# Designing a minibinder against ribosomal protein uS8

The target is the small ribosomal subunit protein uS8 from the Microgenomates group.

Target sequence: MVKDKKEMKKITKITVKNYPIGDFLIRLKNCVRAGKKEVVVDNTKLIESVAKTLKSMGYLSNVEKEGGILKVNLVYKSKMPILSDIILVSKPSNRVYISSEEIKKVRSPYMMILTTTSGIMSGGDAVKKNLGGEVIAKVL

Starting binder sequence: NELRDMISKIVRILVRLRRMAMDINDEATEREKAKGREPSKEFKRFKKLMEDMIRLYQRMIDILLRILQ

The two are predicted to dock like this:
Amino acid sequence: MVKDKKEMKKITKITVKNYPIGDFLIRLKNCVRAGKKEVVVDNTKLIESVAKTLKSMGYLSNVEKEGGILKVNLVYKSKMPILSDIILVSKPSNRVYISSEEIKKVRSPYMMILTTTSGIMSGGDAVKKNLGGEVIAKVL
Amino acid sequence: NELRDMISKIVRILVRLRRMAMDINDEATEREKAKGREPSKEFKRFKKLMEDMIRLYQRMIDILLRILQ
């Protein structure tokens, strides 16, 4: 649908200026939908940390930093990406926080990616450490 | 909410099944390639079936996720 493509392009442009981690995740989502294997973005410490977390979860096969650029590759099996979906949760206009107790009560097939006082981690790892934090995104 | 919980469990099962089908398909493909000869007709049918299953699981996941929203 043409309207959806045009609106997605506008959202990506705004996110790059105001929310680089959101742009990275949207680019990963678009990469999945397009059947592409690689995403290249301007690196930040937060983006690098989230990418490494996604790699440890089995979604990314490679995370390479070259100067100020980060290159990541999606894991593909049988010509399909292991990553099925990404949903942005926190946005600059609306930050979403969750306690470790609330994480335990979530009945969703998605796995959360959190910013915690001890770093970026999955919702599962956060529960193990009795940590809450900001919900960056949900992945499947 | 019992229905939403059941759907969520089904989605997680489907994600697991999709991954297993992918792993099986990739392993079988690697073994067939190692033989160094043209894949058998039976292998070609197997590969098509596995790929169809993987696509079906993805469609089911997508539909069920929309229901959860």
């Amino acid at each position: 649908m043409v309207k959806d493509k045009k609106e997605m392009k506008k959202i990506t442009k705004i996110t790059v200026k105001n929310y680089p981690i959101g742009d990275f995740l949207i680019r990963l989502k678009n990469c999945v939908r397009a059947g592409k294997k690689e995403v290249v973005v301007d690196n930040t410490k937060l983006i690098e940390s989230v990418a490494k977390t996604l790699k440890s979860m089995g979604y990314l096969s490679n995370v390479e930093k070259e100067g100020g650029i980060l290159k990541v590759n999606l894991v593909y099996k049988s010509k399909m990406p292991i990553l099925s979906d990404i949903i942005l949760v926190s946005k600059p206009s609306n930050r979403v926080y969750i306690s470790s107790e609330e994480i335990k009560k979530v009945r969703s097939p998605y796995m959360m990616i959190l910013t915690t006082t001890s770093g970026i981690m999955s919702g599962g790892d956060a529960v193990k450490k009795n940590l809450g934090g900001e919900v960056i995104a949900k992945v499947l | 909410n019992e229905l939403r919980d059941m759907i969520s469990k089904i989605v997680r099962i489907l994600v697991r099944l999709r991954r297993m089908a992918m792993d099986i398909n990739d392993e079988a493909t690697e073994r067939e390639k190692a033989k160094g000869r043209e894949p058998s007709k039976e292998f070609k049918r197997f590969k098509k079936l596995m790929e169809d299953m993987i696509r079906l699981y993805q469609r089911m996941i997508d539909i069920l996720l929309r229901i959860l929203q």

Every structure and binding outcome described here was predicted by computation, and none was measured.

## Round 1: V15L and R18H

Both swaps fell in the binder's first helix. Val15 lay against the target's Leu140, and Arg18 hydrogen-bonded to the backbone of the target's Pro81 and Ile82.

The modelled interface deteriorated sharply, and the starting design remained the baseline, the best so far. The variant could not be placed reliably. Histidine may have been too short to reach the backbone, or leucine too bulky for its site.

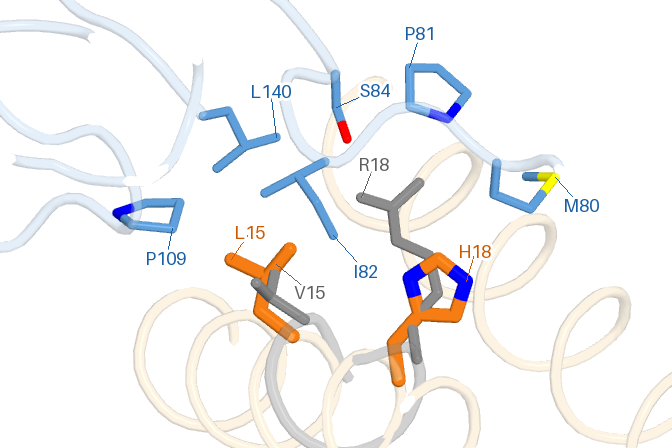
R18H and V15L near the target's Pro81, Ile82 and Leu140, with old side chains in gray, new ones in orange and target residues in blue. These views use one predicted model apiece and draw its polar contacts as dashes; the discussion ignores those that don't recur across predictions.

## Round 2: D23R and N25L

Further along that helix, Asp23 formed a salt bridge with the target's Lys77, and Asn25 hydrogen-bonded to the target's Ser78.

The pair was predicted to impair binding and was dropped. Arg23 found no lasting partner, Leu25 merely rested against Ser78, and the binder's Asp26 lost its bond to that serine's side chain. Both swaps removed polar partners for this target loop, a likely cost.

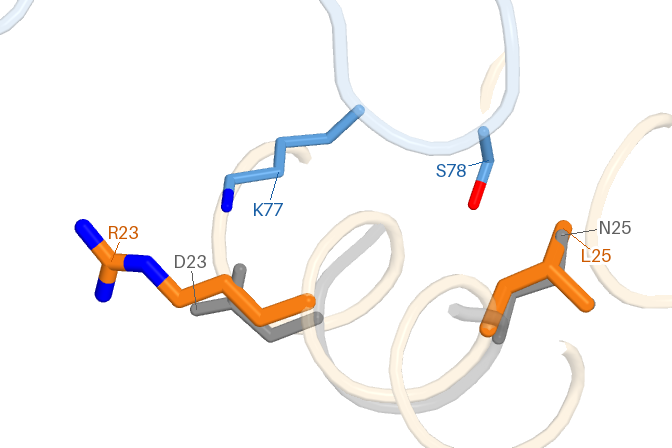
N25L and D23R beside the target's Lys77 and Ser78.

## Round 3: I54P

Ile54, in the binder's second helix, leaned on the target's Met80.

With proline there, the modelled interaction became much weaker, so the baseline stood. No dependable binding arrangement emerged. Proline lacks the amide hydrogen needed for helical hydrogen bonding, so it probably distorted the helix as well as removing a hydrophobic contact.

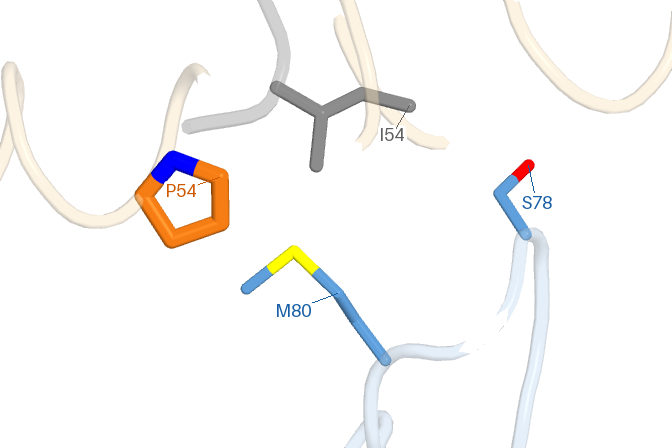
I54P, overlaid on the earlier design's pose, with the target's Ser78 and Met80.

## Round 4: D23E and L68V

The binder's Asp23 paired with the target's Lys77, while Leu68, near the end of the second helix, touched the target's Pro109.

The modelled interface deteriorated, and neither swap was kept. Glu23 only grazed Lys77, and Val68 no longer held on to the target. Keeping the charge had not preserved the salt bridge, and valine was probably too short, though their separate costs were unknown.

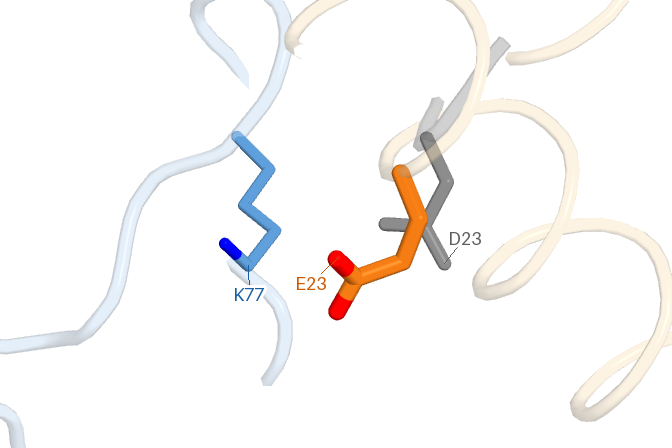
D23E next to the target's Lys77.

## Round 5: Y57L and L65I

In the binder's second helix, Tyr57 had no regular contact with the target, whereas Leu65 lay against the target's Tyr110 and Leu140.

The modelled interface improved, and this variant became the baseline. Ile65 kept Leu140 but exchanged Tyr110 for Asp85, on a target strand. Leu57 stayed out of contact. Isoleucine's branching may have suited the strand surface, or Leu57 may have helped the binder's helices settle together.

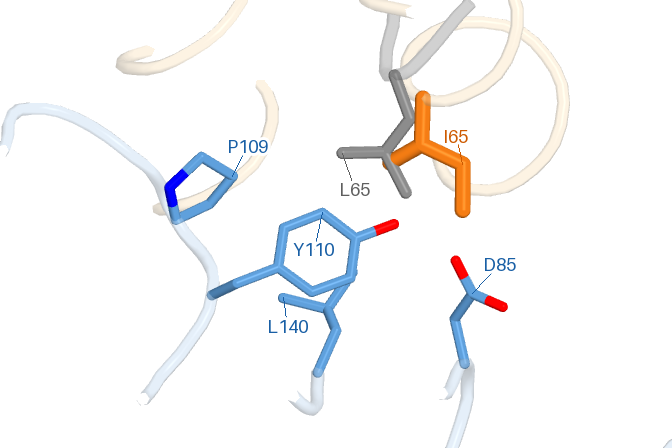
L65I among the target's Asp85, Pro109, Tyr110 and Leu140.

## Round 6: M22L

Met22, in the binder's first helix, nestled among the target's Lys77, Met80 and Ile82.

This swap was predicted to impair binding severely and was discarded. Leu22 touched the same residues, but the binder's Arg18 traded its bonds to the target's Ile82 and Ser84 for one to Pro81, and the binder's Val11 left the target's Leu140. Methionine's flexible, unbranched chain probably fitted where branched leucine nudged the helix aside.

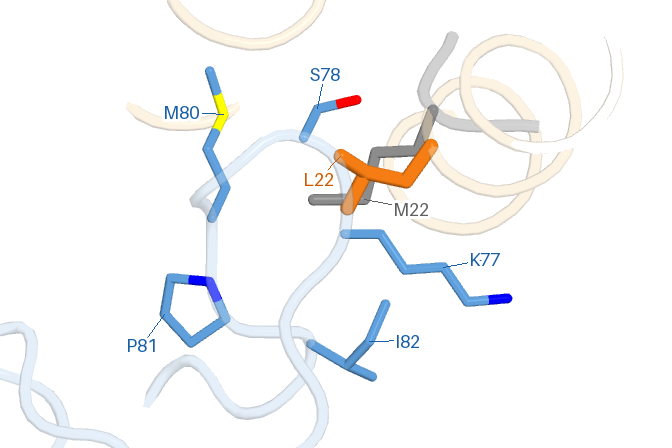
M22L against the target's loop from Lys77 to Ile82.

## Round 7: V15S

The binder's Val15 made a hydrophobic contact with the target's Leu140.

Serine weakened the modelled interaction, so valine stayed. Ser15 hardly reached Leu140, and a small polar side chain was presumably a poor cover for that nonpolar surface.

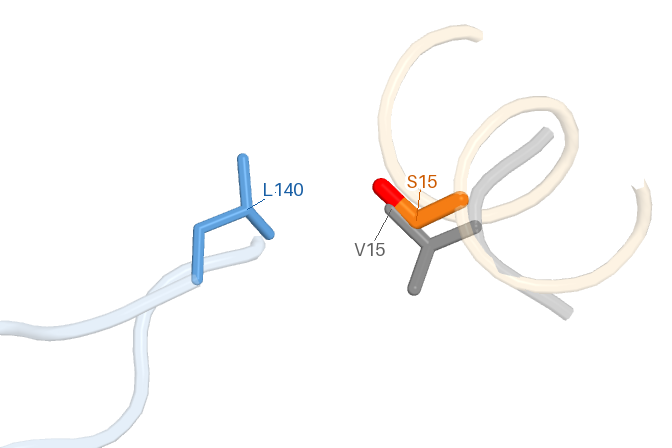
V15S facing the target's Leu140.

## Round 8: S8D and M22L

Early in the binder's first helix, Ser8 brushed the target's Arg107 and Pro109. Met22 sat among the target's Lys77, Met80 and Ile82.

The modelled interface deteriorated greatly, leaving the baseline unchanged. The prediction settled on no trustworthy complex. M22L had been very costly alone, so this result said little about aspartate at position 8.

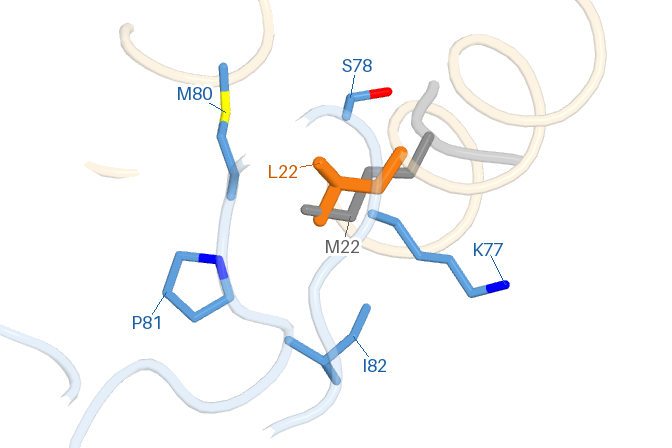
M22L with the target's Lys77, Ser78, Met80, Pro81 and Ile82.

## Round 9: N1D and E51D

Asn1, at the binder's tip, had no persistent partner on the target. Glu51, in the second helix, formed a salt bridge with the target's Lys79.

Together the swaps were predicted to impair binding and were set aside. Neither aspartate engaged the target, and the binder's Ile65 lost touch with the target's Asp85. Being one carbon shorter than glutamate, Asp51 may have fallen short of the lysine.

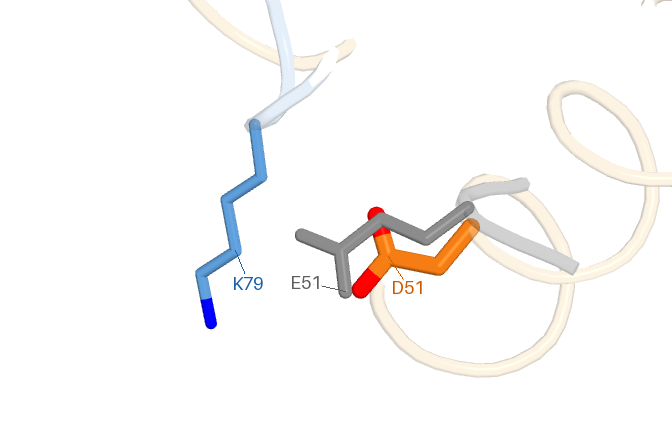
E51D near the target's Lys79.

## Round 10: D5E and D26Y

At opposite ends of the binder's first helix, Asp5 lay against the target's Arg107 and Asp26 hydrogen-bonded to the target's Ser78.

The modelled interaction grew far weaker, and both aspartates were retained. Glu5 disengaged, while Tyr26 gave up the serine bond and leaned on the target's Lys77. A bulky ring probably could not replace a compact hydrogen-bond acceptor, although D5E may have contributed.

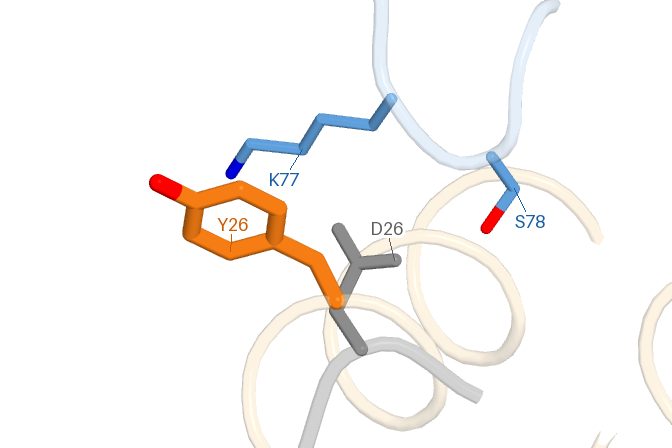
D26Y beside the target's Lys77 and Ser78.

## Round 11: R19K

Arg19, in the binder's first helix, touched the target's Ile82 and sat near the like charge of the target's Lys77.

Predicted binding was essentially unchanged, and the baseline kept arginine. Lys19 reproduced both the contact and the charge pairing, suggesting that either long, basic side chain could serve.

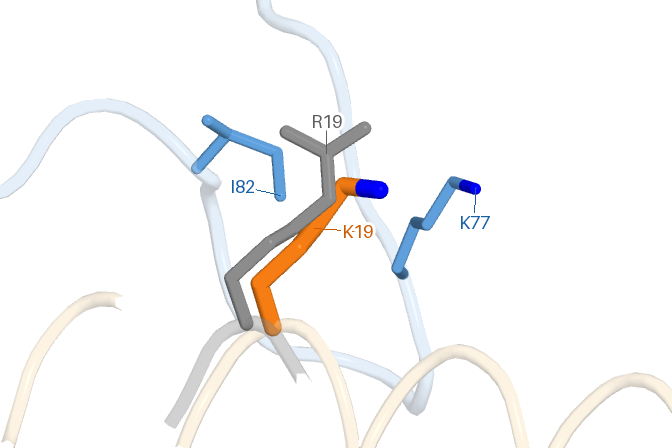
R19K with the target's Lys77 and Ile82.

## Round 12: R12Y and D26N

Arg12, in the binder's first helix, rested on the target's Pro109 and hydrogen-bonded to the backbone of the target's Arg107. The binder's Asp26 bonded to the target's Ser78.

The modelled interface deteriorated markedly, and the variant was dropped. Tyr12 only skimmed Pro109, and Asn26 touched the target's Lys77 instead of bonding to Ser78. The binder's Val11, Ile65 and Leu68 also lost contacts, hinting at a wider shift. Even the similarly sized asparagine had lost the serine bond, so charge may have mattered at position 26.

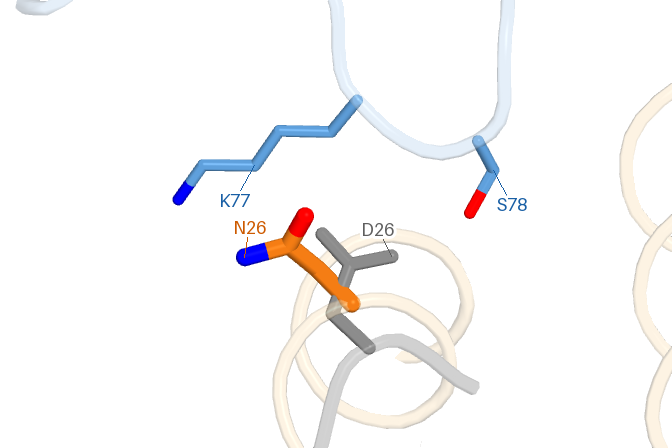
D26N alongside the target's Lys77 and Ser78.

## Round 13: E51L and L68K

In the binder's second helix, Glu51 paired with the target's Lys79, and Leu68 lay on the target's Pro109.

The modelled interaction got weaker, so neither swap was carried forward. Leu51 touched the target's Ser78 but offered no polar bond, and Lys68 left Pro109 to graze the target's Arg107 and Ser108. A positive charge near Arg107 may have been unwelcome, and, as with valine earlier, the proline contact had gone.

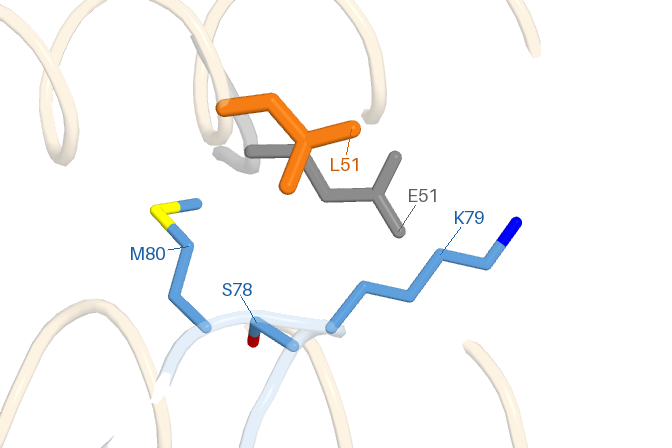
E51L near the target's Ser78, Lys79 and Met80.

## Round 14: D26H and I61L

The binder's Asp26 hydrogen-bonded to the target's Ser78, and Ile61, in the second helix, lightly touched the target's Leu140.

A large loss of binding was predicted, and the baseline held. His26 made only glancing contact with Ser78, Leu61 withdrew, and the binder's Gln58 lost its bond to the target's Ser84. Each replacement of Asp26 had now lost the serine bond and fared much worse, pointing to this residue, though a second swap always came with it.

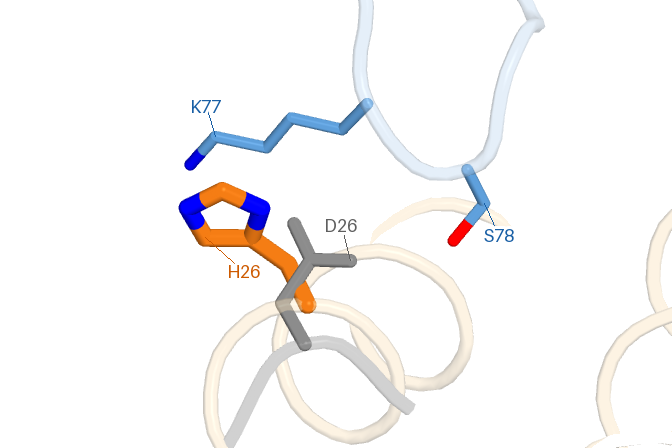
D26H by the target's Lys77 and Ser78.

## Round 15: R18Y

The binder's Arg18 hydrogen-bonded to the target's Ser84 and to the backbone of the target's Ile82.

Tyrosine was predicted to improve binding and entered the baseline. Tyr18 lay against the target's Met80 and bonded to the backbone of its Pro81. The binder's Asp26 also drew against the target's Ser78, although Gln58 lost its bond to the target's Ser84. Tyrosine probably helped by combining a nonpolar ring with a hydroxyl that could still reach the backbone.

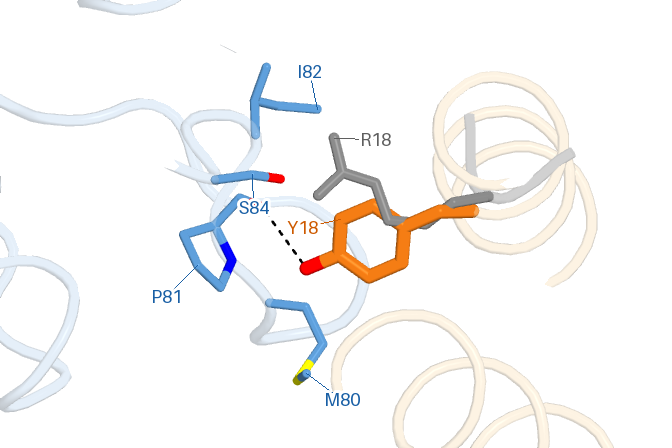
R18Y with the target's Met80, Pro81, Ile82 and Ser84.

## Round 16: R12K and E51Q

The binder's Arg12 touched the target's Pro109 and bonded to the backbone of its Arg107. In this baseline, the binder's Glu51 no longer had a consistent partner.

The modelled interaction got stronger, and both swaps were adopted. Lys12 kept Pro109 without the backbone bond, while Gln51 hydrogen-bonded to the backbone of the target's Ser78. Glutamine can donate a hydrogen bond where glutamate cannot, a plausible benefit, but neither swap was tested alone.

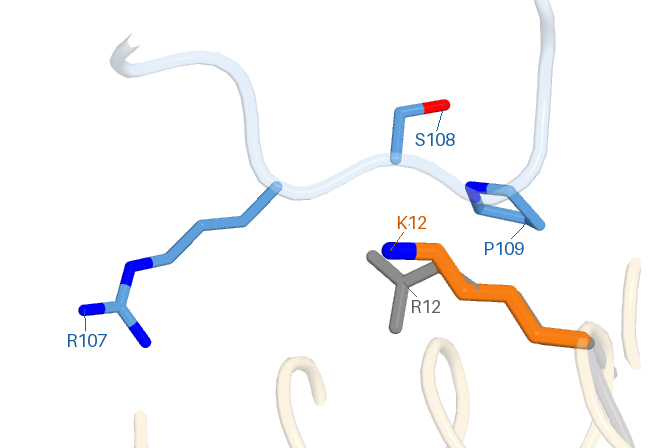
R12K near the target's Arg107, Ser108 and Pro109.

## Round 17: M22K

The binder's Met22 lay against the target's Lys77, Ser78 and Met80, and made a backbone hydrogen bond with Ser78.

The modelled interface deteriorated drastically, and methionine stayed. The variant had no credible docked position. Lysine is flexible and unbranched too, but it probably forced a positive charge into a partly nonpolar site beside Lys77. With the leucine result, this suggested that both shape and neutrality mattered.

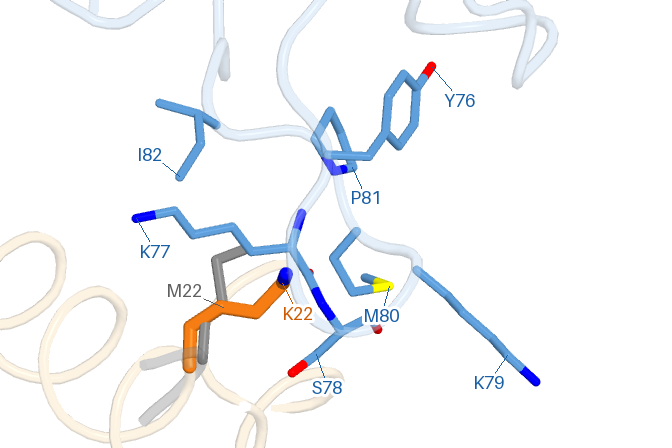
M22K, overlaid on the earlier design's pose, with the target's residues from Tyr76 to Ile82.

## Round 18: Y18R

The binder's Tyr18 rested on the target's Met80 and bonded to the backbone of its Pro81.

Restoring arginine left the modelled interaction about the same, and the baseline kept tyrosine. Arg18 regained its bonds to the target's Ser84 and Ile82 backbone. Tyrosine's earlier advantage thus seemed to depend on the surrounding sequence, for reasons the contacts did not reveal.

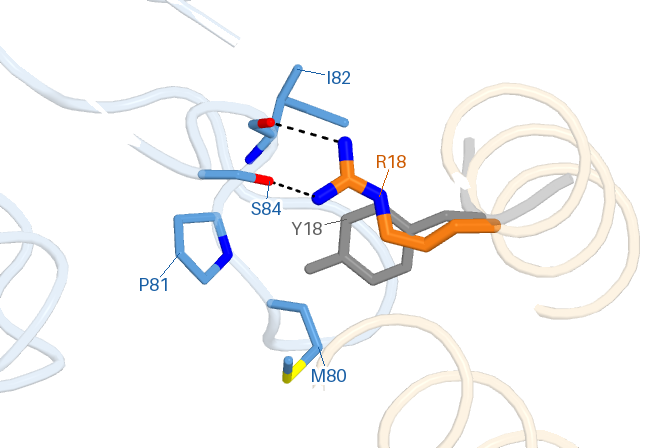
Y18R among the target's Met80, Pro81, Ile82 and Ser84.

## The final design

The best design was the round 16 baseline, carrying R12K, R18Y, E51Q, Y57L and L65I. Its interface was confidently modelled, and it was predicted to bind far better than the starting design.

Final binder sequence: NELRDMISKIVKILVRLYRMAMDINDEATEREKAKGREPSKEFKRFKKLMQDMIRLLQRMIDILIRILQ

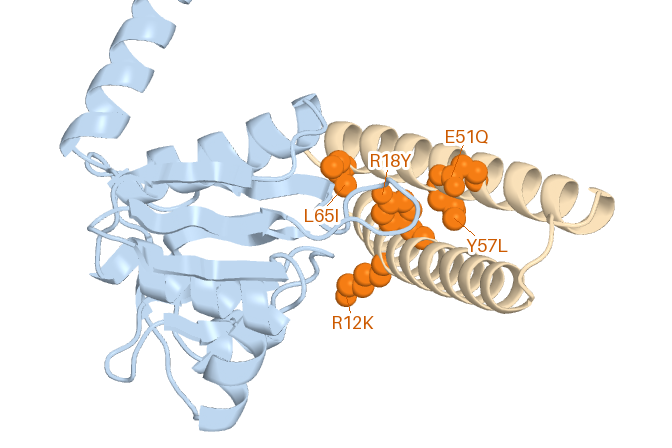
The whole final complex, with the target in pale blue, the binder in pale orange and the side chains that differ from the start as orange spheres.

## What this target wants from a binder

The predictions favored a close fit around the target's loop from Lys77 to Ile82. On the binder, that meant methionine at position 22, with Ile54 against the target's Met80. Binder position 18 suited tyrosine or arginine, both long hydrogen-bond donors, and position 19 accepted arginine or lysine. The loop's polar groups were best met by the binder's Asp23 for Lys77, and Asn25, Asp26 and Gln51 for Ser78, although that evidence came from paired swaps.

Around the target's Leu140, Pro109 and Asp85, the predictions favored hydrophobic binder side chains: Val15 most directly, along with Ile65 and Leu68. The binder's Lys12 lay on Pro109, and its Asp5 paired with the target's Arg107.

The clearest changes to avoid in the binder, by these predictions, were leucine or lysine at 22, proline at 54 and serine at 15. Replacing Asp23, Asp26 or Leu68 also looked risky, even with chemically similar residues.